Designing a minibinder against a Paracoccaceae protein-tyrosine-phosphatase

Target sequence: MIVEVICHANICRSPVAAALLEQTSGLHVKSSGLHAVPNQPADRRMIEFLGGELSSLLGHRSSRFSDRKPPTADLVLVMERSQKRHVLELVPHLTGRTMLFGQWLEGEPDIADPFGRSDADYEFTIGLLRVAASTWLERLSGME

Starting binder sequence: MSDEELKKMFEEADKELEKIGNKNFRDQFKFIEKDFMEERKRAGNKPELDEEILKKVFKENRGIIKMIAGKEAKEILDKIYEKMKKEIKEFNK

Predicted complex (target, then binder):
Amino acid sequence: MIVEVICHANICRSPVAAALLEQTSGLHVKSSGLHAVPNQPADRRMIEFLGGELSSLLGHRSSRFSDRKPPTADLVLVMERSQKRHVLELVPHLTGRTMLFGQWLEGEPDIADPFGRSDADYEFTIGLLRVAASTWLERLSGME
Amino acid sequence: MSDEELKKMFEEADKELEKIGNKNFRDQFKFIEKDFMEERKRAGNKPELDEEILKKVFKENRGIIKMIAGKEAKEILDKIYEKMKKEIKEFNK
């Protein structure tokens, strides 16, 4: 199974989410951004807050979602409802296979971009990403 | 149909899903209900759009239900969709 995690820039949210999913599973997980500037490293503040966890992030290079040809993901996970709509406008055949990363959390929240915000915002986003990743792994491991 | 009547329609379907005992299916179905109500509200709660919105929301969830709940669950979902579509049509006559 190939999972693609998508956010805005592919430097804060989606690289961390993808690493969380891949670290604890046999899934092939990749990430991209709808508005990514290609070949950028993961956000330094995210790496600092993780304190050496998810060492694969040190080699991360951002990718733009629209540069993917052909689409190879079995499941697409987005951070925000607006990003789901954007993905489906670009690639309509992903209908039924594009879901919110936070779907299984109480309130099914969008996971906000912490970039340029407080330390508390970074910690909160990392916490949501951890729990959301755990809920997806639980559900995917039962039905593969 | 009113919000209350639509929620009751979804509640009746959920009771049938409870008997089946597929946790992932039932969990995703609750998200289908929430997504339907949110889309309906965004569209202005216009009864004439309910059938179109129902079709869209169910289509957006068929693939993931097959993936996390199995092929039989997807087939049951399709039957629930047809039943709800008929109920909306009958009420709006």

Every structure and binding effect described here is a computed prediction, not a measurement.

The first design puts isoleucine in place of the binder's Asp27 and tyrosines in place of Lys34 and Glu38, all in helix 2. Predicted binding is reduced. Neither this variant nor the starting binder docks reliably, so contacts cannot explain the difference. The starting sequence remains the baseline.

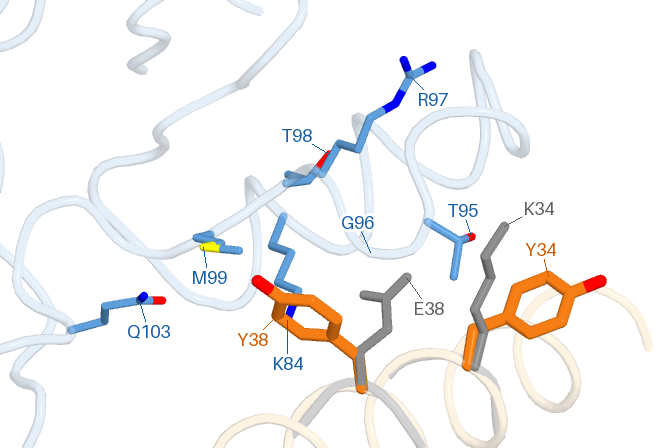
Tyrosines replacing Lys34 and Glu38 near target Lys84, Thr95 and Gly96, with the old binder laid onto the new pose, old side chains gray, new ones orange and target residues blue. Each close-up shows one of several predicted models, with close polar atoms joined by dashes; the description keeps to bonds found in a majority of the models.

Valine in place of Gln28, in helix 2, is disfavored by the calculation. The binder's placement is uncertain with either residue, leaving no structural explanation, and the baseline stands.

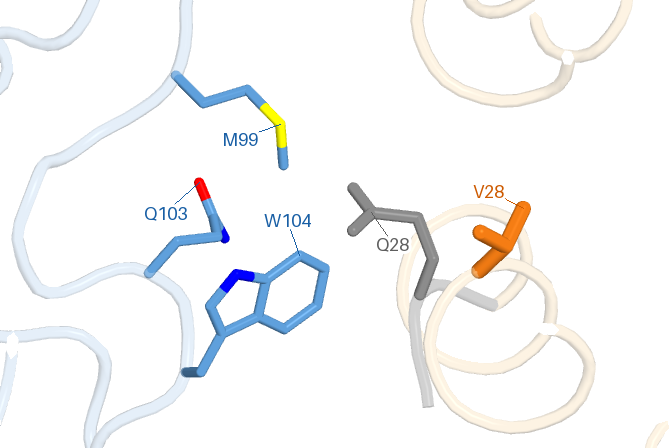
Valine replacing Gln28, with target Met99, Gln103 and Trp104.

The next design has lysine in place of Arg42 in helix 2, arginine in place of Gly63 in helix 3, and serine in place of the loop residue Gly70. The combination is expected to hurt. There is again no dependable complex to interpret, and all three are dropped.

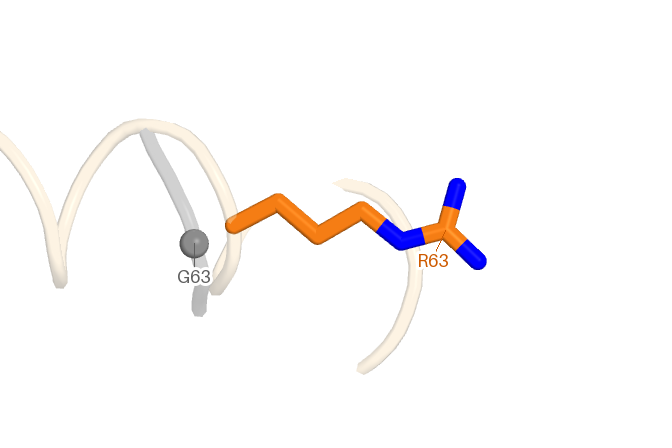
Arginine replacing Gly63, with the old binder laid onto the new pose and no target residue close enough to draw.

With glycine in place of Glu60, in helix 3, predicted binding is greatly improved. The binder now settles into a defined position, with Gly60 grazing the target's Thr95, Gly96 and Arg97. Such light contact suggests that the gain comes from removing a bulky, charged side chain, letting the helix approach this loop. This design becomes the baseline.

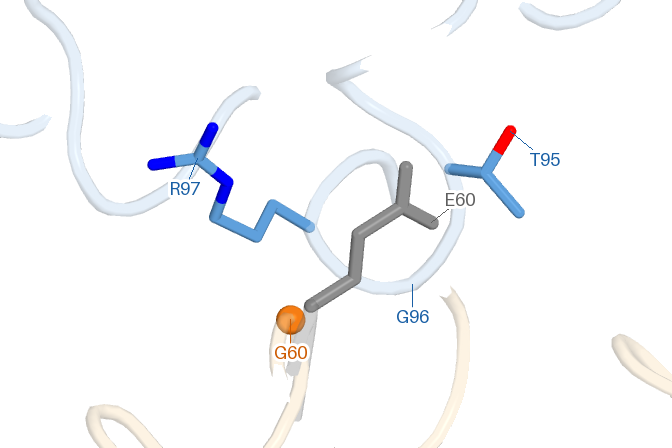
Glycine replacing Glu60, with target Thr95, Gly96 and Arg97.

Leucine in place of Gln28, alanine in place of Asp35 and asparagine in place of Ile68 are together predicted to be very damaging. In the baseline, Gln28 lies against the target's Met99 and Trp104 and hydrogen-bonds to Gln103. Asp35 forms a salt bridge with target Lys84, and Ile68, in helix 3, rests on Trp104 and Arg139. The variant has no reliable docking, but no single substitution can be blamed. None is kept.

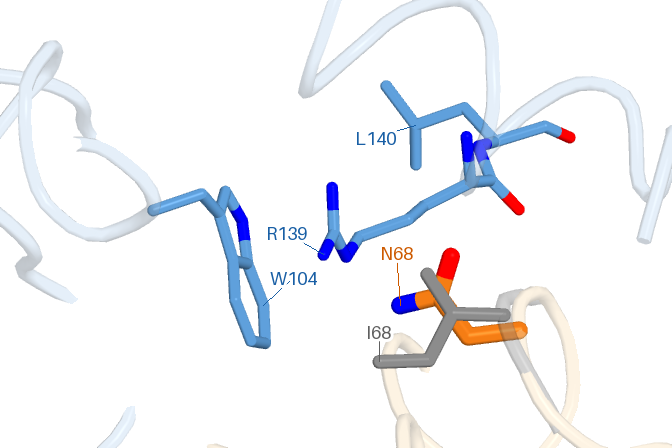
Asparagine replacing Ile68, laid onto the earlier pose, with target Trp104, Arg139 and Leu140.

Serine in place of Ala43 leaves predicted binding essentially unchanged. Neither small side chain makes lasting contact with the target from this spot in helix 2, which probably explains the indifference. The baseline keeps alanine.

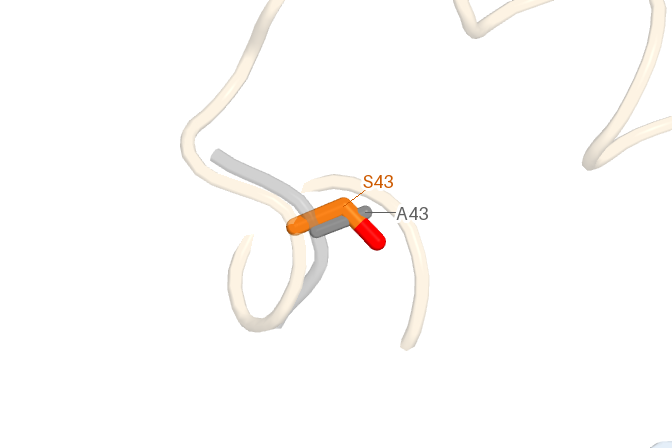
Serine replacing Ala43, with no target residue close enough to draw.

Leucine in place of Glu38 is strongly disfavored by the calculation. The glutamate only brushes the target's Lys84, yet the leucine variant loses its defined placement. That contact hardly explains so large an effect, though longer-range attraction between the opposite charges may contribute. Glu38 stays.

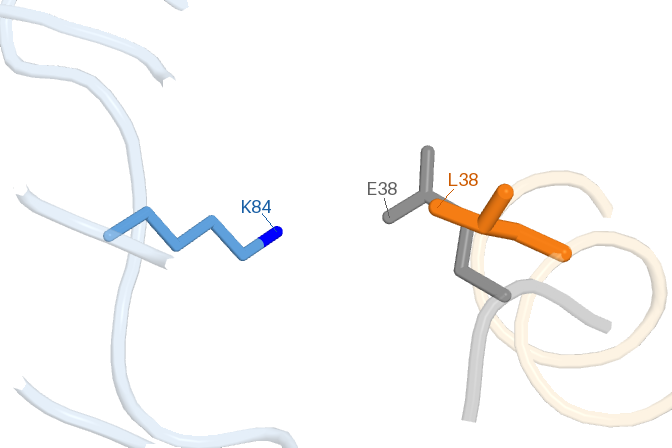
Leucine replacing Glu38, with target Lys84.

Tyrosine in place of Asp27 is expected to hurt badly. The aspartate sits against the target's Trp104, whereas the tyrosine variant cannot be placed with confidence. The ring may be too large for the space, or the negative charge may matter. The substitution is discarded.

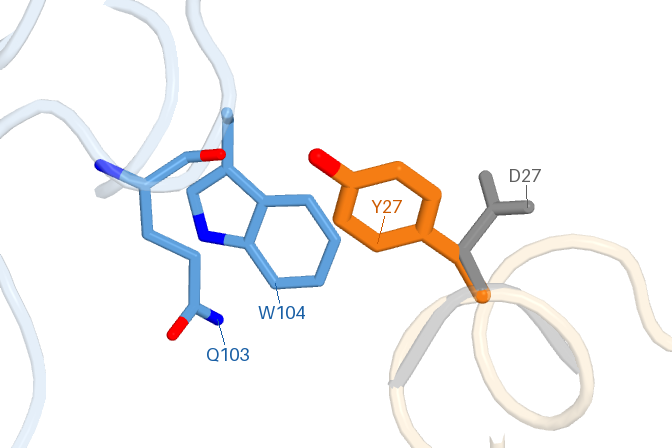
Tyrosine replacing Asp27, laid onto the earlier pose, with target Gln103 and Trp104.

With lysine in place of Glu39, in helix 2, predicted binding is sharply reduced. Glu39 leans on the target's Thr95, and the docking becomes uncertain once its charge is reversed. A lysine is plausibly unwelcome on a target face that already carries Lys84, Arg85 and Arg97. The baseline is retained.

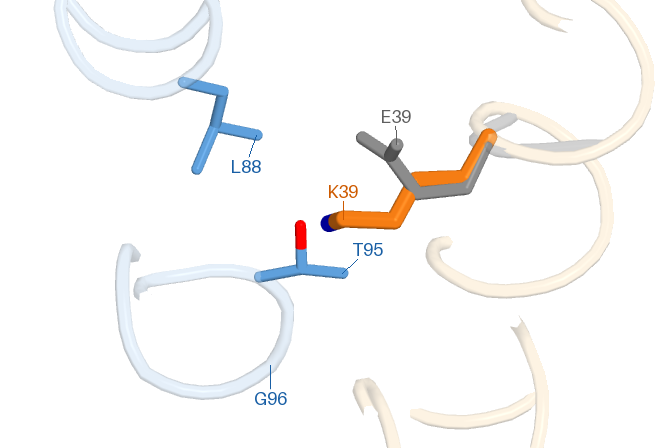
Lysine replacing Glu39, laid onto the earlier pose, with target Leu88, Thr95 and Gly96.

Arginine in place of Asp35 is predicted to be highly damaging. It exchanges the salt-bridge partner of the target's Lys84 for a longer, positive side chain, and no reliable complex emerges. Repulsion and crowding are both likely causes. Asp35 is kept.

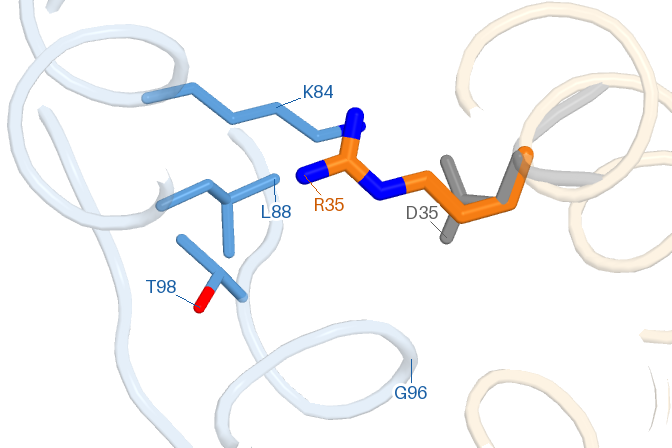
Arginine replacing Asp35, laid onto the earlier pose, with target Lys84, Leu88, Gly96 and Thr98.

The calculation heavily disfavors tryptophan in place of Asn61, in helix 3. The asparagine hydrogen-bonds to the backbone of the target's Gly96, while the tryptophan variant finds no settled position. A large ring probably cannot fit so close to the loop, and it is not carried forward.

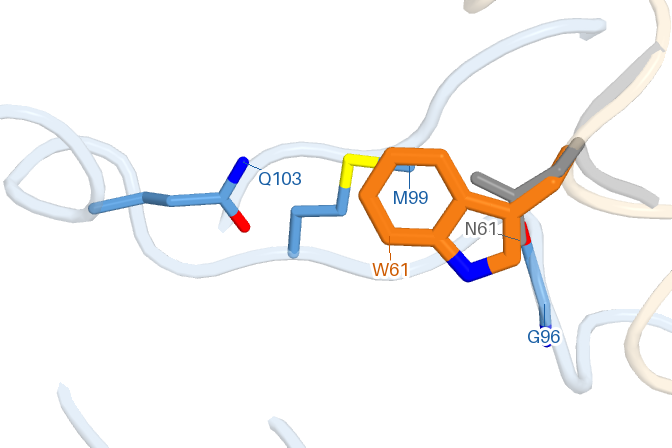
Tryptophan replacing Asn61, laid onto the earlier pose, with target Gly96, Met99 and Gln103.

Glycine in place of Asn61 is expected to help greatly. The asparagine's hydrogen bond gives way to a light touch on the target's Gly96, and the interface shifts. The binder's Asp35 now hydrogen-bonds to the Gly96 backbone, and Phe31 trades target Trp104 for Met99. Binder Gln28 loses its contacts with Gln103 and Trp104. Taken with the tryptophan result, this suggests that room matters more at position 61 than a side-chain hydrogen bond. This is the new baseline.

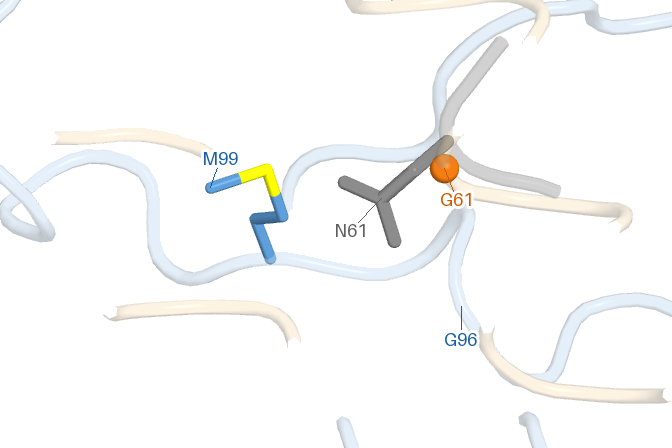
Glycine replacing Asn61, with target Gly96 and Met99.

Valine in place of Gln28, serine in place of Glu33 and tyrosine in place of Arg42 are jointly predicted to be advantageous. Val28 offers a nonpolar surface to the target's Trp104, where Gln28 lay on Met99. Tyr42 rests against target Arg85, whereas Arg42 had no steady partner, and position 33 has none before or after. The binder's Glu38 and Glu39 gain salt bridges with Arg85, perhaps helped by the removal of a nearby positive charge. Binder Phe31 moves from Gln103 to Gly96, and Asn24 loses a hydrogen bond to target Arg139. Valine alone was disfavored before the binder had a defined placement, and its share here is unknown. All three enter the baseline.

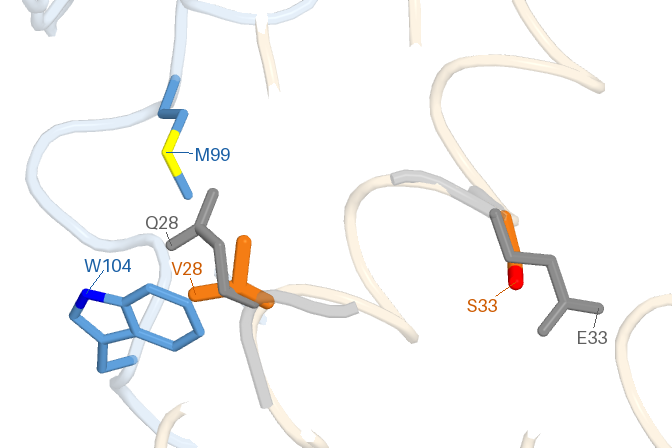
Valine replacing Gln28 and serine replacing Glu33, with target Met99 and Trp104.

Arginine in place of Lys56, in helix 3, is predicted to be tolerated, with no clear gain. Both long, positive side chains lie against the target's Thr95. The binder's Ile64 loses contact with target Met99, at little apparent cost. Lys56 remains.

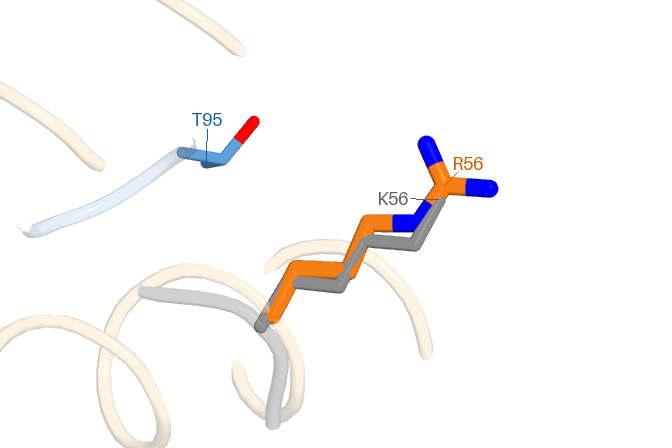
Arginine replacing Lys56, with target Thr95.

Predicted binding is much reduced by glutamine in place of Ile64. From helix 3, the isoleucine nestles against the target's Leu75, Arg97 and Met99, while glutamine only skims these and the adjacent Asp74 and Gly96. Binder Glu38 also loses its salt bridge with Arg85, and Gly61 its backbone hydrogen bond with Gly96. A polar amide seems a poor match for this largely nonpolar patch, and isoleucine is retained.

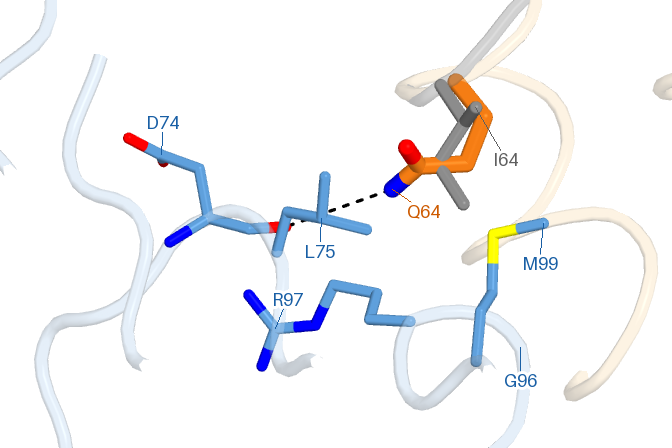
Glutamine replacing Ile64, with target Asp74, Leu75, Gly96, Arg97 and Met99.

A design with glutamate in place of Asp27, valine in place of Lys34 and alanine in place of Lys56 is disfavored by the calculation. Glu27 preserves the contact with the target's Trp104 and the salt bridge with Arg139, and Ala56 still reaches Thr95. Val34 cannot keep the lysine's salt bridge with target Glu108, and binder Glu38 loses its pairing with Arg85. The missing ion pairs are a plausible cause, though the substitutions are not separated. The baseline stands.

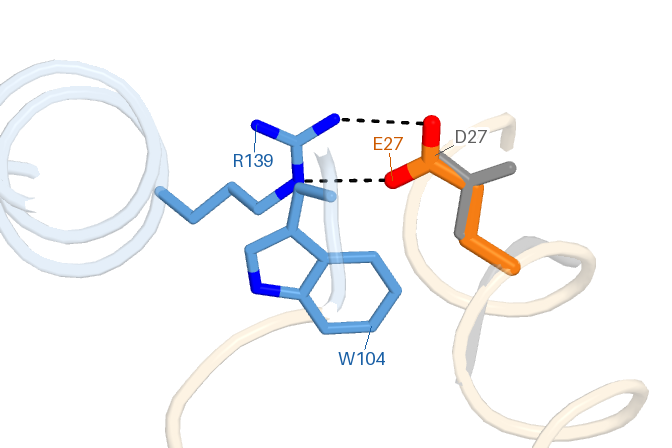
Glutamate replacing Asp27, with target Trp104 and Arg139.

Threonine in place of Phe31, in helix 2, is expected to hurt. The phenyl ring covers the target's Gly96 and Met99, while threonine reaches only Met99. Binder Asp35 loses its hydrogen bond to Gly96, and Glu38 its salt bridges with Lys84 and Arg85. The ring may therefore help seat the helix for these polar contacts. Phe31 is kept.

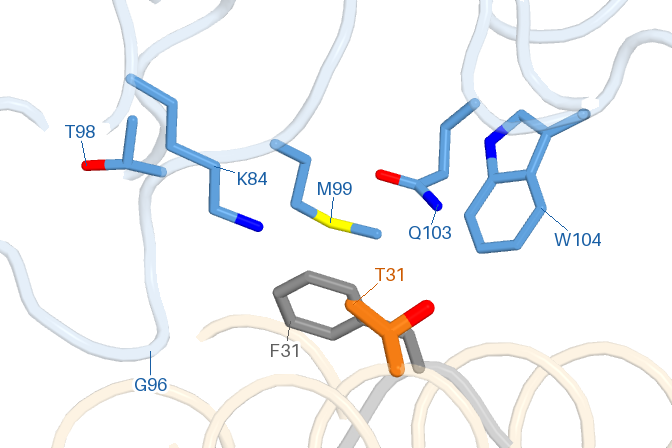
Threonine replacing Phe31, with target Lys84, Gly96, Thr98, Met99, Gln103 and Trp104.

The best design overall carries Val28, Ser33, Tyr42, Gly60 and Gly61. Its modelled interface is well defined, and predicted binding is greatly improved over the start.

Final binder sequence: MSDEELKKMFEEADKELEKIGNKNFRDVFKFISKDFMEERKYAGNKPELDEEILKKVFKGGRGIIKMIAGKEAKEILDKIYEKMKKEIKEFNK

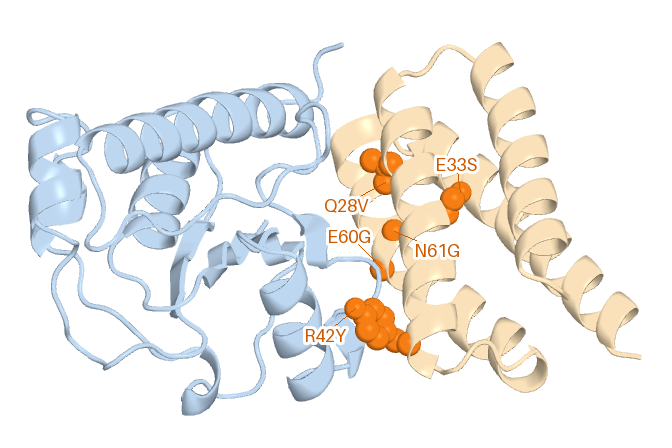
The final complex, with the target pale blue, the binder pale orange and side chains that differ from the start as orange spheres.

Against this target, the predictions favor a close approach to the loop around Gly96. Glycines at binder positions 60 and 61 give the largest gains, and Gly61 makes a backbone-to-backbone hydrogen bond with Gly96. Nonpolar side chains carry the neighboring surface: an aromatic ring at 31 over the target's Gly96 and Met99, and isoleucine at 64 against Leu75, Arg97 and Met99. In the model, the binder's Val28 also meets Trp104, Tyr42 meets Arg85, Met67 meets Met1 and Leu140, and Ile68 meets Arg139 and Leu140, though their individual contributions to this design are unknown.

The predictions also favor complementary charges along helix 2: acidic residues at 35, 38 and 39 facing the target's Lys84 and Arg85, an acid at 27 facing Arg139, and probably lysine at 34 facing Glu108. Binder positions 43 and 56 accept the conservative changes tried. The calculation argues against bulky rings at 27 or 61, positive charge at 35 or 39, a nonpolar replacement for the acid at 38, and polar replacements at 31 or 64.